Q: A proline on one of the target's loops has several binder side chains gathered against it. The target is a bacterial aminoglycoside-2''-adenylyltransferase, and the binder is a nanobody.

Target sequence: MRTDIDNWMPITVSRIYEVFSEIPISWCIAGGWALDLHLGNKSRQHSDIDVIIIRKDQLVAYQFLKRDWTLYKAKDGKLMIWEEGEFLNSTNDVWVSKNNNSPWAFQIMLIDSEESCWIYKREKSIKRAINEIFLRTPEGIPYLKPEVQLLYKAGSSQVREKDYNDFQTILPILSLEEKEWLKLSLKQQFPEGHAWVKYLN

Starting binder: QVQLVETGGGLVQPGGSLRLSCTASGFTFSSYLMTWYRQAPGKQRELVAVINDDGSSTNYTDSVRGRFTISRDNTKNMVYLQMNSLKPEDTAVYYCNVRGYMSWGQGTQVTVSS

Predicted structure:
């Protein structure tokens, strides 16, 4: 069990691409790095780096990563070894380090799917085909679509100041379709209103 | 391999005009949003203008709105920035970029000086 939750030395986007390039399952960059990839510019320092893996593919991801990496289940501020053959039903976050004594290198976010659609866990009526929720850089690096990433940031129980700043930074390059999708999704999750909706005209 | 080459910069008097060009290669140009950024000495690189993949939608930072026009020609893989009514505060190196490309070319210097 590890409790060193602040011990991050995240690897680069390029290194993530090298690690995951041959994996035989869907994956993409997520988090603040997904938004910066969409911008084509590093807008701020990032303390971590996130990779999305579909929950049903987790054991393929485990077998692919276990040779070079140590994988930890993250829940309630505790980080426990992910055991070989253990299927994670409720855990959403896996933290990855080189070995038991190394800083955290990247984080895996396990997302849910149904019939080739991504299912948004916080409001399950929000779903999209998995092949429609990511984009690629010109070099081929997959990343989560900005409106989907912003939904995760806005829909969190605690919307941090950096999440609002990320939203304002990316807002000028969102398409009308992306804004409309995010607006409708936020109204669906928060029928009483959400502070970001007023910027999504 | 992605390549973005900016041209058209130069020295111009206040109130003058310049047209910047960006030649793009190494990716499917017509599928990507394109941007212009600029960086003045000692300042952070800032977004100037955005154009979507087919050119139907544009956006601008407030300081250039009404003076600058971004456009693209998908048959020539070119992005343009028409800069009118230039001011000394527009002095910077100008860079074009493509969605998702985390590297920058040499840019093109624009100097607005009396």
């Amino acid at each position: 069990m590890r409790t060193d939750i602040d011990n991050w030395m995240p690897i680069t986007v390029s290194r993530i691409y090298e690690v995951f390039s041959e994996i035989p399952i869907s994956w993409c960059i997520a988090g603040g790095w997904a938004l910066d990839l969409h911008l084509g510019n590093k807008s701020r320092q990032h303390s971590d780096i996130d990779v999305i893996i579909i929950r049903k593919d987790q054991l393929v991801a485990y077998q692919f990563l276990k040779r070079d990496w140590t994988l930890y289940k993250a829940k309630d501020g505790k980080l426990m070894i992910w055991e070989e053959g253990e299927f994670l039903n409720s855990t959403n976050d896996v933290w990855v380090s080189k070995n038991n004594n190394s800083p955290w290198a990247f984080q895996i976010m396990l997302i849910d799917s149904e019939e080739s659609c991504w299912i948004y866990k916080r409001e399950k009526s929000i779903k999209r085909a998995i092949n429609e929720i990511f984009l690629r850089t010109p070099e081929g690096i997959p990343y989560l679509k900005p409106e989907v990433q912003l939904l995760y940031k806005a829909g969190s129980s605690q919307v941090r100041e950096k999440d609002y700043n990320d939203f304002q930074t990316i807002l000028p390059i969102l398409s009308l379709e992306e804004k409309e999708w995010l607006k409708l999704s936020l109204k669906q999750q928060f029928p009483e209103g959400h502070a970001w909706v007023k910027y999504l005209n | 391999q992605v390549q973005l080459v900016e041209t058209g910069g130069g020295l111009v008097q206040p109130g003058g005009s310049l047209r910047l060009s960006c030649t793009a290669s190494g990716f499917t140009f017509s599928s990507y949003l394109m941007t212009w950024y600029r960086q003045a000495p000692g300042k952070q690189r800032e977004l100037v203008a955005v154009i979507n993949d087919d050119g139907s939608s544009t956006n601008y930072t407030d300081s250039v709105r009404g003076r600058f026009t971004i456009s693209r020609d998908n048959t020539k893989n070119m992005v343009y920035l028409q800069m009118n009514s230039l001011k000394p505060e527009d002095t910077a190196v100008y860079y074009c970029n493509v969605r998702g490309y985390m590297s920058w070319g040499q840019g093109t210097q624009v100097t607005v000086s009396s």

How do they meet?

A: The structures and binding outcomes here are all computed, not measured. Numbering is sequential along each chain, not an antibody scheme. That proline is target Pro138, touched by the binder's CDR1 and CDR3. CDR3 also covers target Asp36 to Lys42, where a helix ends in a loop, while CDR2 meets target Pro172 and Ile173. Each change is made to the incumbent, the best binder so far.

Q: Does Thr28Ile reduce the binder's predicted affinity?

A: No, it seems to increase. Neither side chain keeps steady contact with the target from this CDR1 position, so contacts don't explain the gain. Ile28 carries forward.

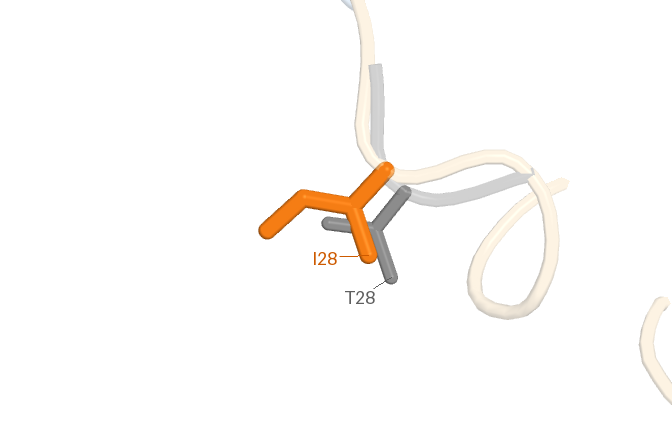
Thr28Ile, with no target residue near enough to draw; close-ups show the old side chain in gray, the new in orange and target residues in blue. Each close-up shows one of several predicted models, with close polar atoms joined by dashes; the text counts only contacts that most of the models share.

Q: I'm deciding whether to order Arg99Asp. Does it bind better or worse than the incumbent?

A: Far worse, by prediction. In CDR3, Arg99 lies against target His38 and hydrogen-bonds to target Tyr143. With aspartate, no reliable binding arrangement emerges. A short, negative side chain probably cannot replace arginine's reach and hydrogen-bond donors.

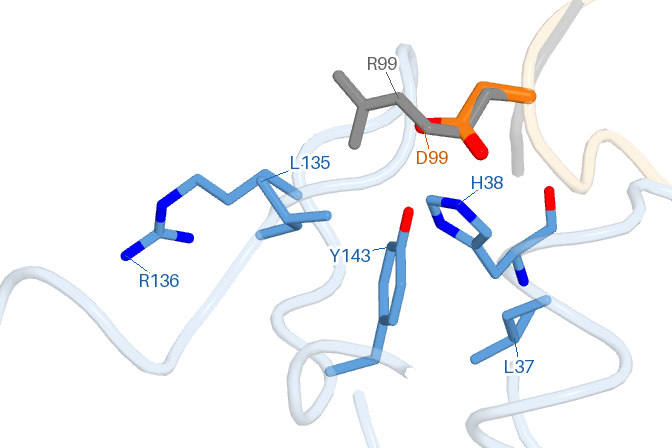
Arg99Asp laid onto the earlier design's pose, beside target His38, Arg136 and Tyr143.

Q: True or false: Tyr101Leu binds less tightly than the incumbent.

A: True, it is predicted to bind far less tightly. Tyr101, in CDR3, rests on target Glu139, whereas the leucine design has no dependable placement. The ring may suit this polar edge better, though that contact hardly explains so large a drop.

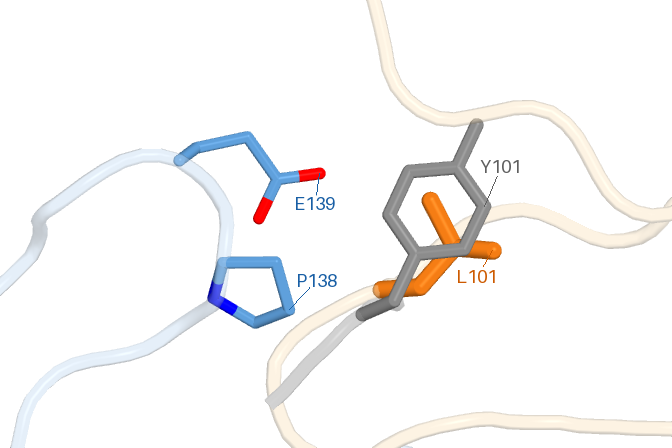
Tyr101Leu beside target Pro138 and Glu139.

Q: Does Met102Arg lower affinity?

A: Yes, computed affinity falls sharply. This CDR3 methionine nestles among target Asp36, Leu37, Gly40, Asn41 and Lys42. Arginine leaves the complex uncertain, perhaps because a charge is costly to bury against Leu37, even with an aspartate nearby.

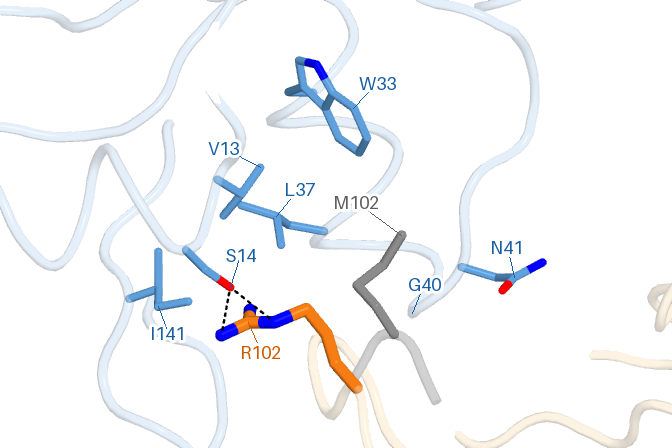
Met102Arg among target Trp33, Leu37, Gly40 and Asn41.

Q: If I order Asn52Trp, should I expect better or worse binding?

A: Much better, the predictions say. Asn52, in CDR2, makes no lasting contact, but tryptophan spreads across target Ile173, Leu174 and Ser175. Its broad ring probably covers a largely nonpolar patch that asparagine leaves unused. Trp52 joins Ile28 in the incumbent.

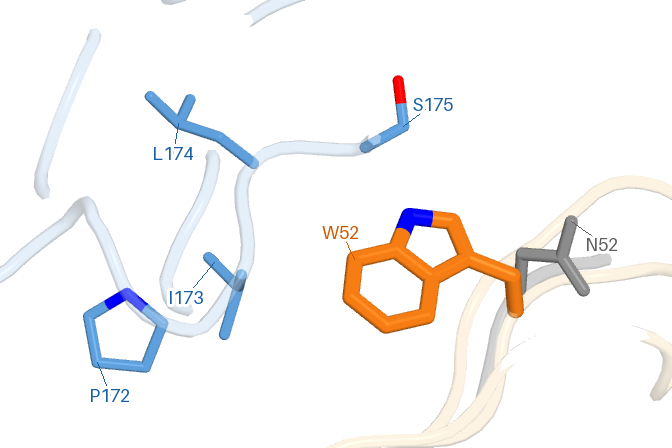
Asn52Trp beside target Pro172, Ile173, Leu174 and Ser175.

Q: True or false: Gly100Leu loosens binding.

A: True, and greatly, in the model. Gly100 brings the CDR3 backbone close enough to hydrogen-bond with the backbone of target Leu37. The leucine design finds no convincing fit, which suggests there is little room for a side chain.

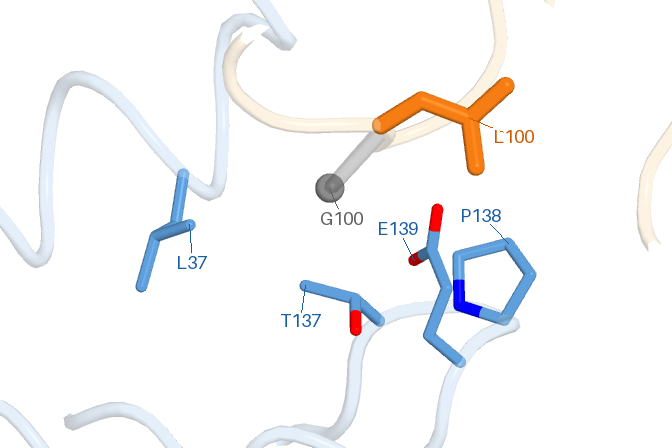
Gly100Leu near target Leu37, Thr137, Pro138 and Glu139.

Q: Does Arg99Gly reduce affinity?

A: Yes, predicted affinity drops steeply. In this incumbent, Arg99 touches target His38 and Leu135, and hydrogen-bonds to target Tyr143 and the Arg136 backbone. Glycine only grazes the target, and binder Leu47 loses target Pro172. Since glycine adds no charge, the common problem with aspartate is likely the missing arginine.

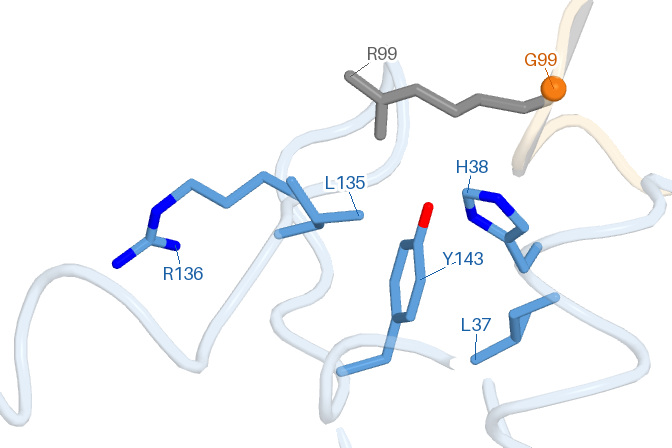
Arg99Gly beside target His38, Leu135, Arg136 and Tyr143.

Q: Is Asn97His a better or worse order than the incumbent?

A: Far worse; modelled binding drops. Histidine keeps this CDR3 position's hydrogen bond to the target Gly40 backbone and also leans on that glycine. But binder Tyr37, Arg99 and Met102 lose contact with target Asn41, Leu135 and Asp36, respectively. The bulkier ring may push its neighbours out of place.

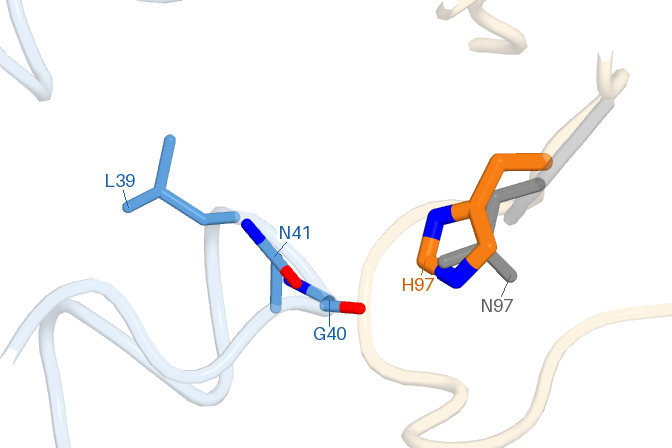
Asn97His beside target Leu39, Gly40 and Asn41.

Q: True or false: Leu33Tyr binds less tightly than the incumbent.

A: True, weaker binding is expected. Leu33, in CDR1, just brushes target His38 and Ile173. Tyrosine presses on both and hydrogen-bonds to the His38 backbone, while binder Tyr32 loses its bond to the target Arg136 backbone. Fitting the ring may shift CDR1, so added contacts need not mean a better design.

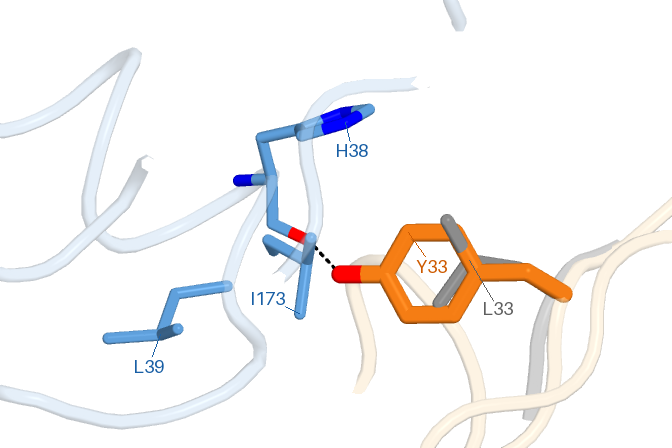
Leu33Tyr beside target His38, Leu39 and Ile173.

Q: Does Val98Asn cost affinity?

A: Yes, a great deal, by prediction. Val98, in CDR3, sits against target Pro138, and with asparagine the binder has no well-defined position. Proline's hydrocarbon ring offers an amide no hydrogen-bond partner, which probably favors valine.

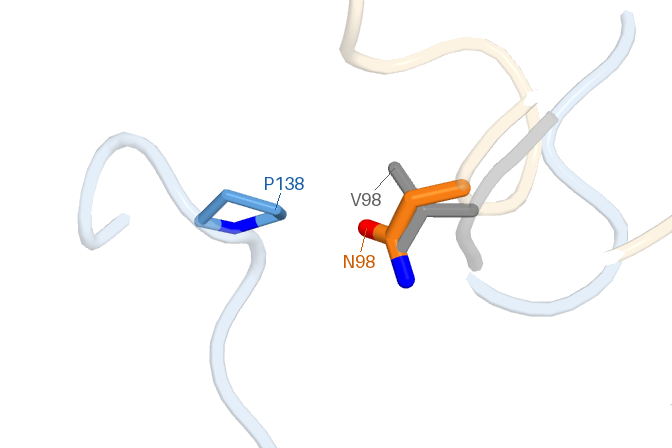
Val98Asn beside target Pro138.

Q: Suppose I order Met102Phe. Is binding better or worse?

A: Better; computed binding improves. Phenylalanine keeps methionine's contacts with target Asp36, Leu37, Gly40 and Asn41, and trades Lys42 for Trp33. Binder Asn97 and Arg99 settle against target Gly40 and Tyr143. Binder Tyr32 loses its bonds to the target backbone at Arg136 and Thr137, and binder Tyr101 leaves target Glu139, so those contacts look dispensable. Taken with arginine's result, this suggests a hollow that prefers nonpolar bulk. Phe102 carries forward.

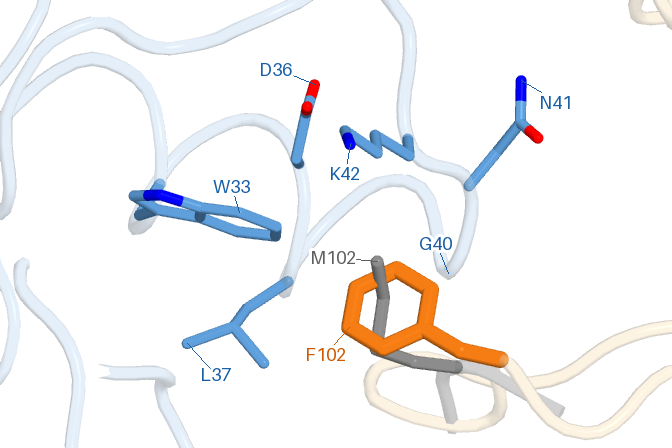
Met102Phe among target Trp33, Asp36, Leu37, Gly40, Asn41 and Lys42.

Q: True or false: Arg99Phe weakens binding.

A: True, the predicted loss is large. Arginine here lies against target His38 and Tyr143, bonding to the latter and to the target Arg136 backbone. Phenylalanine yields no trustworthy complex. It has bulk, but like aspartate and glycine it lacks the long hydrogen-bond donor this spot appears to need.

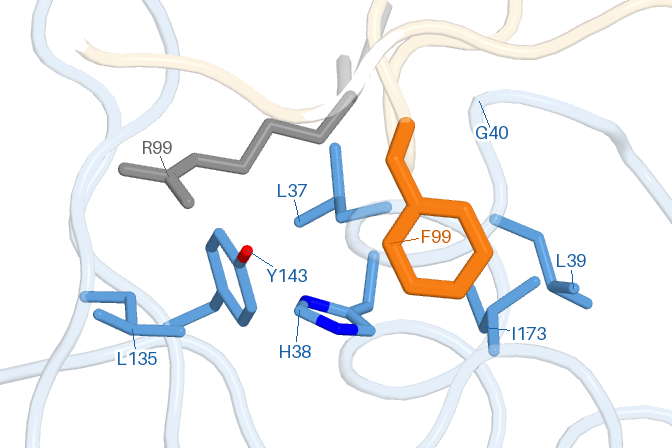
Arg99Phe laid onto the earlier design's pose, near target His38, Leu135 and Tyr143.

Q: Does Tyr32Ile reduce affinity?

A: Yes, modelled affinity decreases greatly. Both side chains touch target Pro138 from CDR1, but with isoleucine, binder Asn97 stops resting against target Gly40. That explains little of the drop; a flat ring may simply cradle proline better than a branched chain.

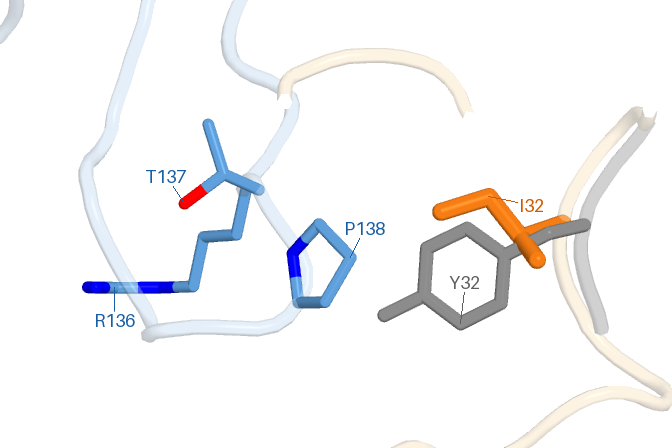
Tyr32Ile beside target Arg136, Thr137 and Pro138.

Q: Would Tyr32Arg be a better or worse order?

A: Far worse, as predicted. Tyrosine lies against target Pro138, while arginine leaves the binder without a reliable placement. Neither a nonpolar nor a charged substitute matches tyrosine, which points to the aromatic ring.

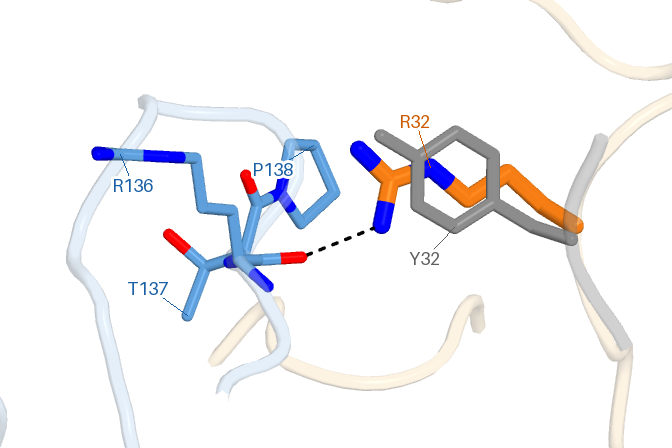
Tyr32Arg beside target Arg136, Thr137 and Pro138.

Q: True or false: Gly100Pro binds less tightly than the incumbent.

A: True, far less tightly in the model. Glycine's backbone bond to target Leu37 gives way to an unresolved complex. Proline restricts the backbone and has no amide hydrogen. Together with leucine, it suggests that this close approach needs glycine's small size and flexibility.

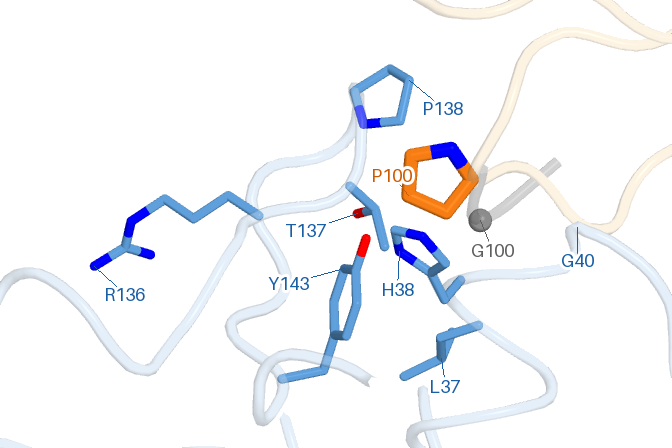
Gly100Pro near target Leu37, His38, Thr137 and Pro138.

Q: Does Asn59Arg reduce affinity?

A: Yes, it is expected to decrease. Arginine keeps this CDR2 position's hydrogen bond to the target Pro172 backbone and adds contact with that proline. It also puts positive charge near target Lys179, and repulsion may outweigh the gain.

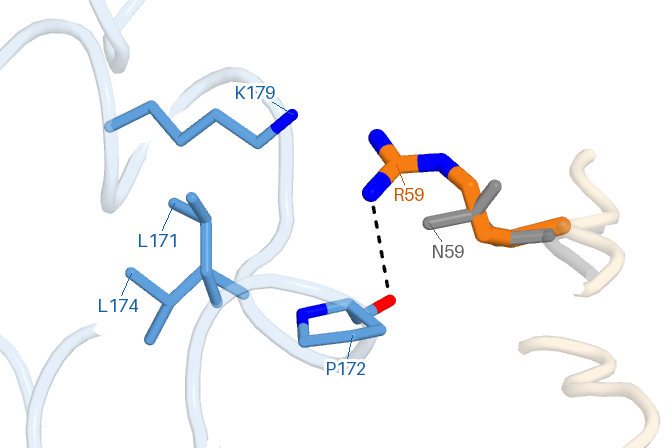
Asn59Arg beside target Pro172, Leu174 and Lys179.

Q: Which design comes out best overall?

A: Thr28Ile + Asn52Trp + Met102Phe. It is predicted to bind far better than the starting design, and its interface is modelled with confidence.

Final binder: QVQLVETGGGLVQPGGSLRLSCTASGFIFSSYLMTWYRQAPGKQRELVAVIWDDGSSTNYTDSVRGRFTISRDNTKNMVYLQMNSLKPEDTAVYYCNVRGYFSWGQGTQVTVSS

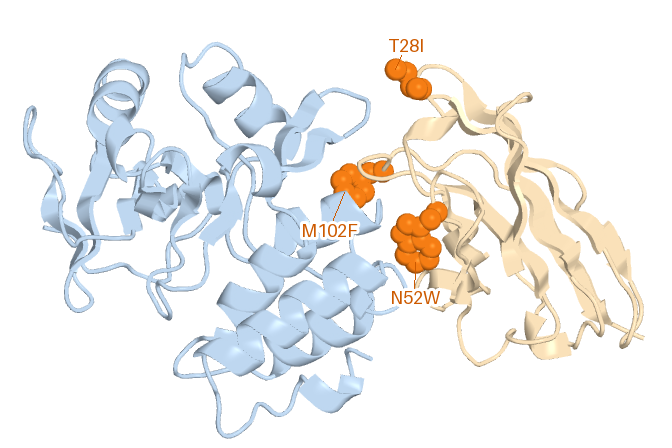
The whole final complex, with the target pale blue, the binder pale orange and side chains that differ from the start as orange spheres.

Q: What does this target want from a binder?

A: The predictions favor nonpolar cover around a precisely fitted CDR3. That means binder Trp52 over target Ile173 to Ser175, binder Phe102 beside target Trp33 and Leu37, and binder Tyr32 and Val98 against target Pro138. Binder Arg99 supplies long-reaching hydrogen bonds to target Tyr143 and Arg136, while binder Gly100 and Asn97 meet the target backbone at Leu37 and Gly40. Binder Ile28 and Tyr101 are also favored, for reasons the contacts leave unclear.

In the binder, the predictions argue against replacing Arg99 or Gly100, removing the ring at 32, putting a polar group at 98 or a positive charge at 59 or 102, and fitting bulkier rings at 33 or 97.